Scientist: The target is an M23 family metallopeptidase from Acidobacteriota, possibly just one domain of it.

Target sequence: MKTIICLVLSVICSTAAWAQKDTWRRATDTELGALLPARAPVEKEHIETEMRTASGIVDRHGHYIAGVILITAGYSAEGKYSHYLVVQAPIKIGGVALKPGEYVFGYTHKSDSLAVHFNVAATGALVGTTEARLLPPHTVVESLHIWPPADKPLFQIGRFGIPYELGEE

Starting nanobody, numbered sequentially like the target: EVQLVESGGGLVQPGGSLRLSCAASGRTSSILAIGWFRQAPGQEREFVALIRWFTGSTDYSDSAKGRFTISRDNAKNTVYLQMNSLKPEDTGVYFCAAAVPDDAGELYWGQGTQVTVSS

Co-folded model of the target and the binder:
């Protein structure tokens, strides 16, 4: 009796969780171009972005999580940050909690992984660090791809990936 | 359901100036950016300038840089295009367009305003 009731409730809860995952979709190129700046404010600089690398997701309320490569040659950010990130809904990327705001991230290579650091874009204050793990062989290499959670909750940087978790709606 | 109404077009001599307006109404809280595009007879619609709603970041086409300035009046939900040093090749219909959250990536277009630059 209890087991049958728990099974039915689990199905209902799974259906609700599935519906919430389906509310996040891939952001279109038009949306990304309208959201992400051509010159991103990073600390005391305004750094050009490479919009062709933009990737993001959006919920049913119009809240984006999206990133783009920074063209850092000639800026103090060179060698320090590689990407600009807009967060409009709470997300944990590899356990690093990002509340709504603007961030930058960079990475250093370790043997089989990247050490990734997230910083507040305006101040450079460190938010946290995590590890991006090498993806399976023959994975399509993408400079940045924030996968929709229904596909896979993966934050991809080149051949490396970081699992992410979105907040509940 | 964002509605856009352009105004300020007209006839002007080469070297002159015009200020176009794009008034937004409806669900304006959804706007991510407003841009200007233009279309000369027999040509495709081409990008001129845009302003992003939340950051204020702007982009210009090569032909607009240094001559045109896009700006926004938040109090009126209005975007302006100040066009200086106008040339005959700037002649065309000028459209404003709004980017909003949309899974097809479509823009919301105004009706257009005619700009004619001739002596």
């Amino acid at each position: 009796m209890k087991t049958i009731i728990c099974l039915v409730l689990s199905v209902i809860c799974s259906t609700a969780a599935w519906a919430q995952k389906d509310t996040w979709r891939r952001a279109t190129d038009t949306e990304l171009g309208a959201l992400l700046p051509a010159r991103a404010p990073v600390e005391k600089e305004h750094i050009e972005t490479e919009m062709r690398t933009a990737s993001g997701i959006v919920d049913r309320h119009g809240h984006y999580i999206a990133g783009v490569i920074l063209i850092t040659a000639g800026y103090s950010a060179e060698g320090k940050y590689s990407h600009y990130l807009v967060v409009q809904a709470p997300i944990k990327i590899g356990g690093v909690a990002l509340k709504p705001g603007e961030y930058v991230f960079g990475y250093t290579h370790k043997s089989d992984s990247l050490a990734v650091h997230f910083n507040v874009a305006a101040t450079g204050a460190l938010v946290g660090t995590t590890e991006a793990r090498l993806l399976p062989p023959h994975t399509v290499v993408e400079s940045l791809h924030i996968w929709p959670p229904a596909d896979k909750p993966l934050f991809q940087i080149g051949r490396f990936g970081i699992p992410y978790e979105l907040g509940e709606e | 359901e964002v509605q856009l109404v352009e105004s300020g077009g007209g006839l002007v001599q080469p070297g002159g100036s015009l200020r176009l307006s794009c008034a937004a109404s409806g669900r304006t809280s959804s706007i991510l950016a407003i841009g200007w595009f233009r279309q000369a007879p027999g040509q495709e619609r081409e990008f001129v300038a845009l302003i992003r709603w939340f950051t204020g970041s702007t982009d210009y086409s090569d032909s607009a840089k240094g001559r045109f300035t896009i700006s926004r009046d938040n109090a009126k939900n209005t975007v302006y295009l100040q066009m200086n040093s106008l040339k005959p090749e700037d002649t065309g219909v000028y459209f404003c367009a709004a980017a909003v959250p949309d899974d097809a990536g479509e823009l919301y277009w105004g009706q257009g305003t005619q700009v004619t630059v001739s002596s």

Colleague: All structures and outcomes here come from computational predictions of the interface, not from measurements.

Scientist: The first trial is L32Y/R52K/S57H. The binder's Leu32 rests against target Glu31, Ala34 and Tyr64. Its Arg52 hydrogen-bonds to the backbone of target Gly33 and Leu36, and both Arg52 and Ser57 touch target Pro37. What happens?

Colleague: It ranks far lower than the start, with no reliable pose. Lysine keeps the charge but lacks arginine's broad hydrogen-bonding group, and the new rings may crowd the interface. Any of these could be responsible.

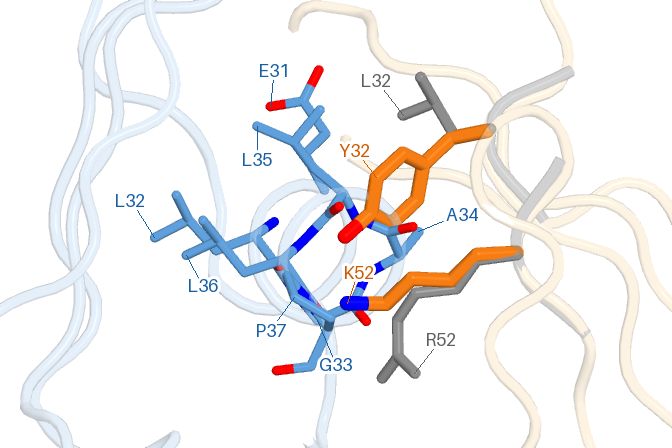
R52K and L32Y overlaid on the earlier pose near target Glu31 to Pro37, with old side chains gray, new ones orange and target residues blue. These views use one predicted model apiece and draw its polar contacts as dashes; the text goes by what most predictions agree on, which may be fewer bonds.

Scientist: What about V100L/D102E in CDR3? Val100 only grazes target Glu31, while Asp102 makes a backbone hydrogen bond to it.

Colleague: That is a much poorer predicted binder, and its placement is uncertain. Both substitutions are conservative, but each adds a carbon, which the loop may not accommodate.

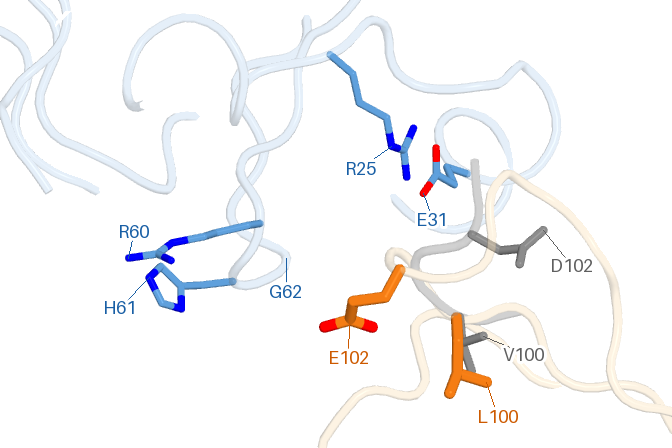
D102E and V100L overlaid on the earlier pose near target Arg25, Glu31 and Arg60.

Scientist: And D103Q? The binder's Asp103 lies against target Arg25.

Colleague: It ranks higher and becomes the incumbent. Gln103 still touches Arg25, and the binder's Phe54 gains contact with target Glu102. Losing an acid beside arginine might seem costly, but no salt bridge was predicted there. A longer, neutral side chain may simply fit better.

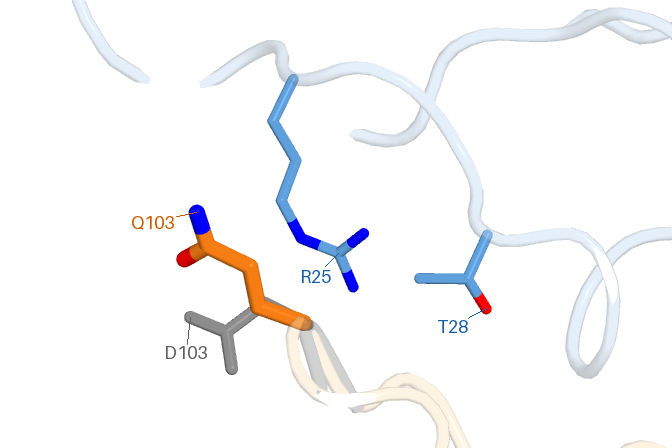
D103Q beside target Arg25 and Thr28.

Scientist: Next is R52T/S57G/V100W. Arg52 has its bonds to the target backbone, Ser57 touches target Pro37 and bonds to the backbone of Ala38, and Val100 brushes target Glu31.

Colleague: The design falls far below the incumbent and has no dependable pose. Threonine probably cannot reach as arginine does, glycine has no hydroxyl, and tryptophan adds considerable bulk.

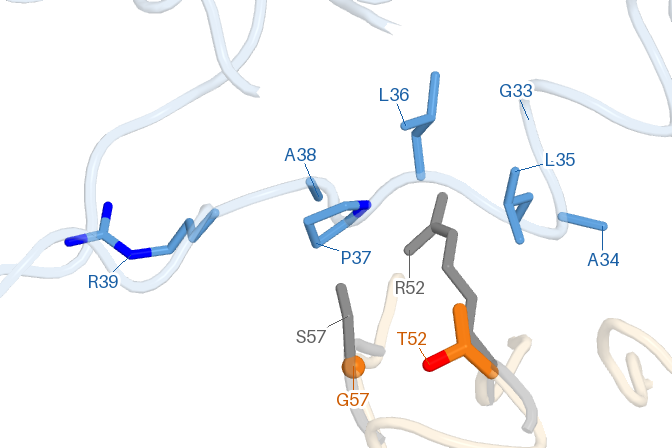
R52T and S57G overlaid on the earlier pose along target Gly33 to Arg39.

Scientist: How does S57M/P101H/Q103N fare? Ser57 meets target Pro37 and Ala38, Pro101 sits against target Gly62 and Tyr64, and Gln103 against target Arg25.

Colleague: It ranks about level, so the incumbent stays. Met57 touches target Pro37 and Pro41 but loses the Ala38 bond. His101 leaves Tyr64, bonds to the backbone of target Asp59 and touches Arg60 and Gly62. Asn103 keeps Arg25. Elsewhere, the binder's Arg52, Asp102 and Leu107 gain contacts while Phe54 loses target Glu102, so gains and losses may cancel.

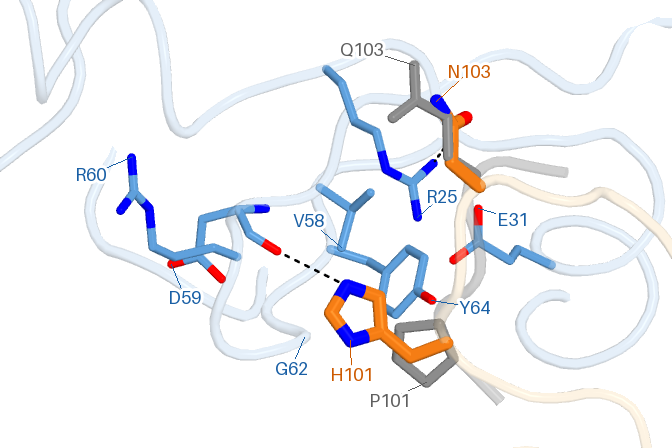
P101H and Q103N near target Arg25, Asp59, Arg60, Gly62 and Tyr64.

Scientist: What does D102S do? The binder's Asp102 has that backbone bond to target Glu31.

Colleague: It makes a poorer predicted binder and is dropped. Ser102 keeps the bond, but the binder's Gly105 loses its backbone bond to target Thr30. Aspartate may help shape the loop in this design.

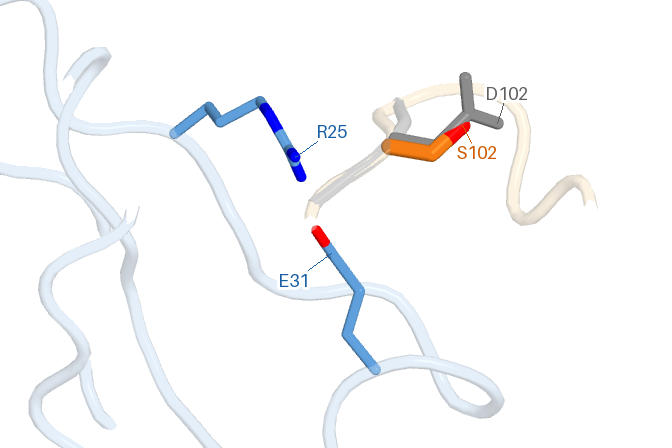
D102S beside target Arg25 and Glu31.

Scientist: Then R52P/D102Y/L107Q? Arg52 bonds to target Gly33 and Leu36, Asp102 to target Glu31, and Leu107 hardly reaches target Thr30.

Colleague: This ranks much lower, with no convincing pose. Proline cannot donate arginine's hydrogen bonds and could distort CDR2, though the other substitutions may contribute.

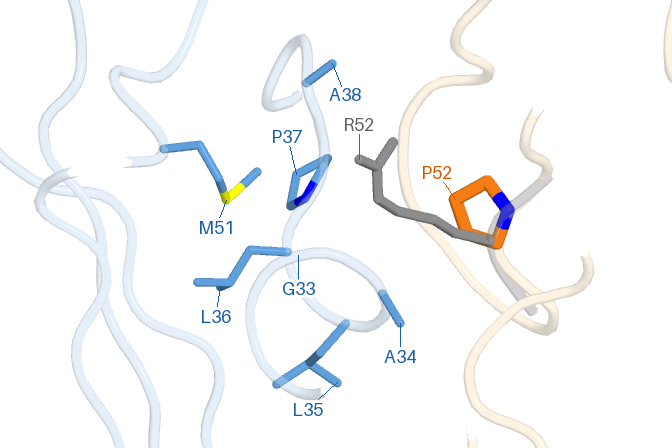
R52P overlaid on the earlier pose near target Gly33 to Ala38.

Scientist: What about L32V? The binder's Leu32 nestles against target Glu31, Ala34 and Tyr64.

Colleague: That alone gives a far poorer predicted binder with no settled pose. Valine is also hydrophobic, but shorter and branched nearer the backbone, so this patch seems to need leucine's reach and shape.

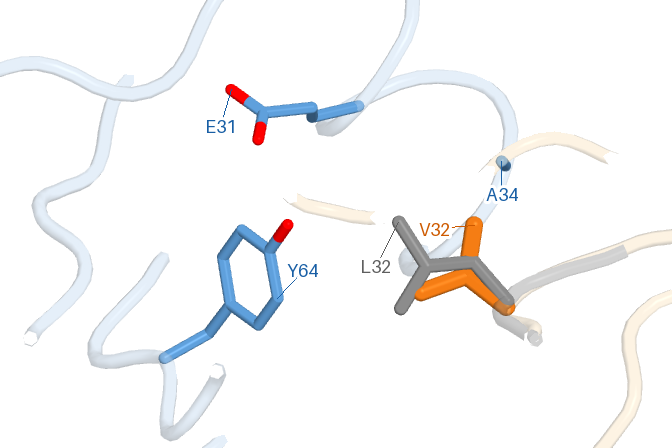
L32V overlaid on the earlier pose beside target Glu31, Ala34 and Tyr64.

Scientist: And R52L/P101L/G105K? Arg52 holds the target backbone, Pro101 touches target Gly62 and Tyr64, and Gly105 makes a backbone bond to target Thr30.

Colleague: It ranks far lower and cannot be placed reliably. Leucine has no side-chain donors to replace arginine's, and losing both proline and glycine could reshape CDR3.

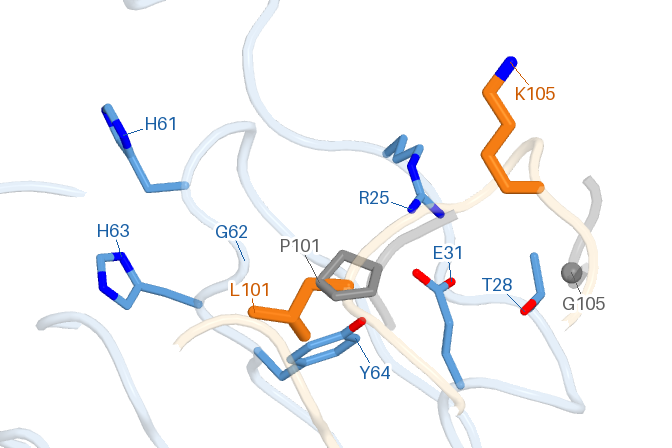
P101L and G105K overlaid on the earlier pose near target Arg25, Glu31, Gly62 and Tyr64.

Scientist: Now W53L/A99V/D102S. Trp53 has no lasting target contact, Ala99 just grazes target Ala34, and Asp102 bonds to target Glu31.

Colleague: This is a better predicted binder, and all three substitutions enter the incumbent. Val99 now packs against Ala34, plausibly filling a small hydrophobic gap, while Leu53 makes no consistent contact. Ser102 keeps the Glu31 bond, and Gly105 again loses its bond to Thr30. Since D102S alone ranks lower, the gain probably comes from one or both of its partners, or from the combination.

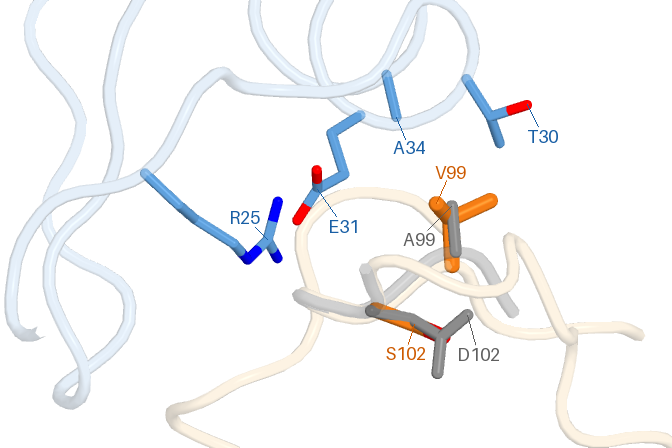
D102S and A99V near target Arg25, Thr30, Glu31 and Ala34.

Scientist: What of A33L/R52Y/F54L? The binder's Ala33 and Arg52 both touch target Ala34, Arg52 has its backbone bonds, and Phe54 lies against target Leu35, Val86, Gln88 and Glu102.

Colleague: It ranks far below the new incumbent, without a trustworthy pose. Leu33 may crowd the target helix, Tyr52 is unlikely to reproduce arginine's bonds, and Leu54 gives up a broad aromatic face.

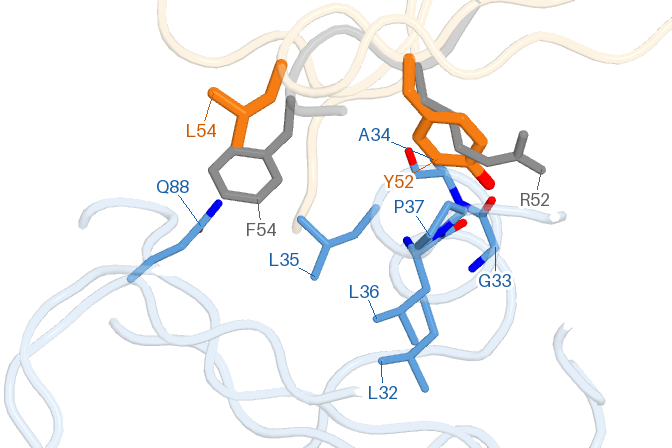
R52Y and F54L overlaid on the earlier pose near target Gly33 to Pro37 and Gln88.

Scientist: And P101T/S102A? Pro101 touches target Gly62 and Tyr64, and Ser102 makes the backbone bond to target Glu31.

Colleague: The result is a much poorer predicted binder. Yet Thr101 keeps its neighbors and adds a hydrogen bond to Tyr64, and Ala102 retains the Glu31 bond. The contacts don't explain the drop, though proline's rigidity or serine's hydroxyl might support the loop.

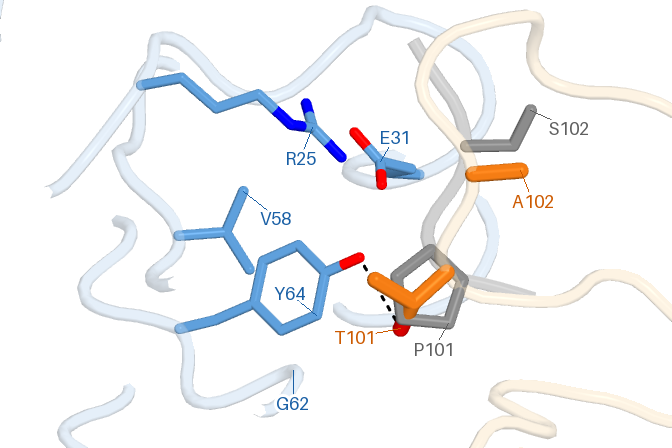
P101T and S102A near target Glu31, Gly62 and Tyr64.

Scientist: How about F54Y/A104D? Phe54 covers target Leu35, Val86, Gln88 and Glu102, while Ala104 has no consistent target contact.

Colleague: The pair ranks higher and is carried forward. Tyr54 keeps the ring's contacts and adds a hydrogen bond to target Glu102, which suits a hydrophobic patch with a polar rim. Asp104 has no stable contact either, so tyrosine is the likelier cause, though it isn't tested alone.

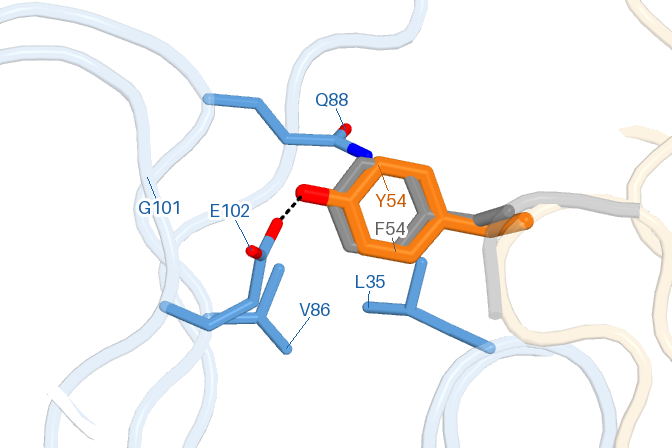
F54Y among target Leu35, Val86, Gln88 and Glu102.

Scientist: Then L32M/Y54F/T58I? Leu32 touches target Glu31, Ala34 and Tyr64, Tyr54 has that patch and the Glu102 bond, and Thr58 skims target Ala38.

Colleague: This one ranks lower, so the incumbent holds. Met32 keeps leucine's contacts and adds target Leu35, but Phe54 loses Gln88 and Glu102, and Ile58 has no lasting contact. That fits a role for the tyrosine hydroxyl without isolating it.

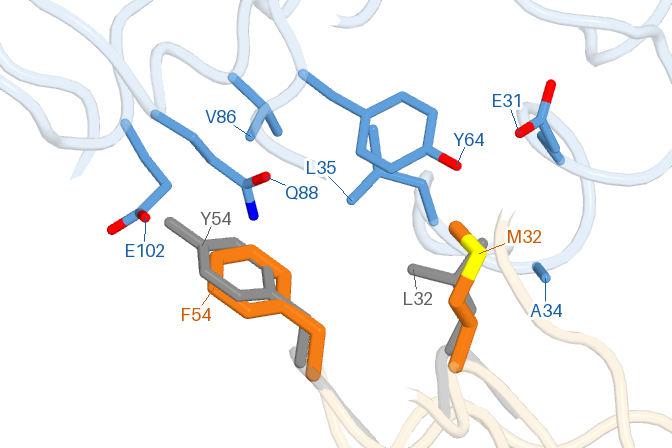
Y54F and L32M near target Ala34, Leu35, Tyr64, Gln88 and Glu102.

Scientist: And L32F/S57Y/D59L? Leu32 sits in its usual patch, Ser57 meets target Pro37 and Ala38, and the binder's Asp59 only brushes Ala38.

Colleague: It is a far poorer predicted binder, with an uncertain pose. The aromatic rings may be too bulky, as the first trial also suggests, although D59L could contribute.

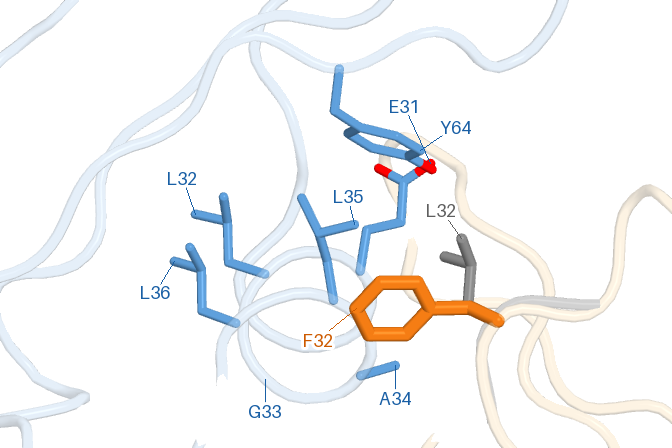
L32F overlaid on the earlier pose near target Glu31, Ala34, Leu35 and Tyr64.

Scientist: Which design is best overall?

Colleague: The one carrying W53L/F54Y/A99V/D102S/D103Q/A104D. It ranks far higher than the start, and its interface is predicted with confidence.

Final sequence: EVQLVESGGGLVQPGGSLRLSCAASGRTSSILAIGWFRQAPGQEREFVALIRLYTGSTDYSDSAKGRFTISRDNAKNTVYLQMNSLKPEDTGVYFCAAVVPSQDGELYWGQGTQVTVSS

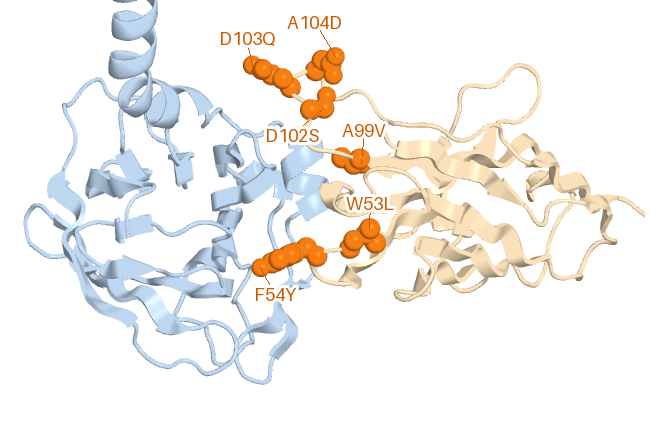
The whole final complex, with the target pale blue, the binder pale orange and side chains that differ from the start as orange spheres.

Scientist: So what does this target want from a binder?

Colleague: The predictions favor close hydrophobic packing around target Ala34, from the binder's Leu32, small Ala33 and Val99. They favor arginine at binder position 52, bonding to the backbone of target Gly33 and Leu36, and tyrosine at 54, covering target Leu35 and Val86 while bonding to Glu102. The binder's small, polar Thr55 and Ser57 meet target Pro37. In CDR3, Pro101 rests on target Tyr64, the backbone of Ser102 bonds to target Glu31, and neutral glutamine at 103 is preferred over aspartate beside target Arg25.

The clearest thing to avoid is shortening the binder's Leu32 to valine. Replacing Arg52, or putting rings at 32 or 57, also goes with large predicted losses, though always alongside other substitutions. Extra contacts alone do not ensure a higher rank, so the predictions favor modest additions that preserve this core.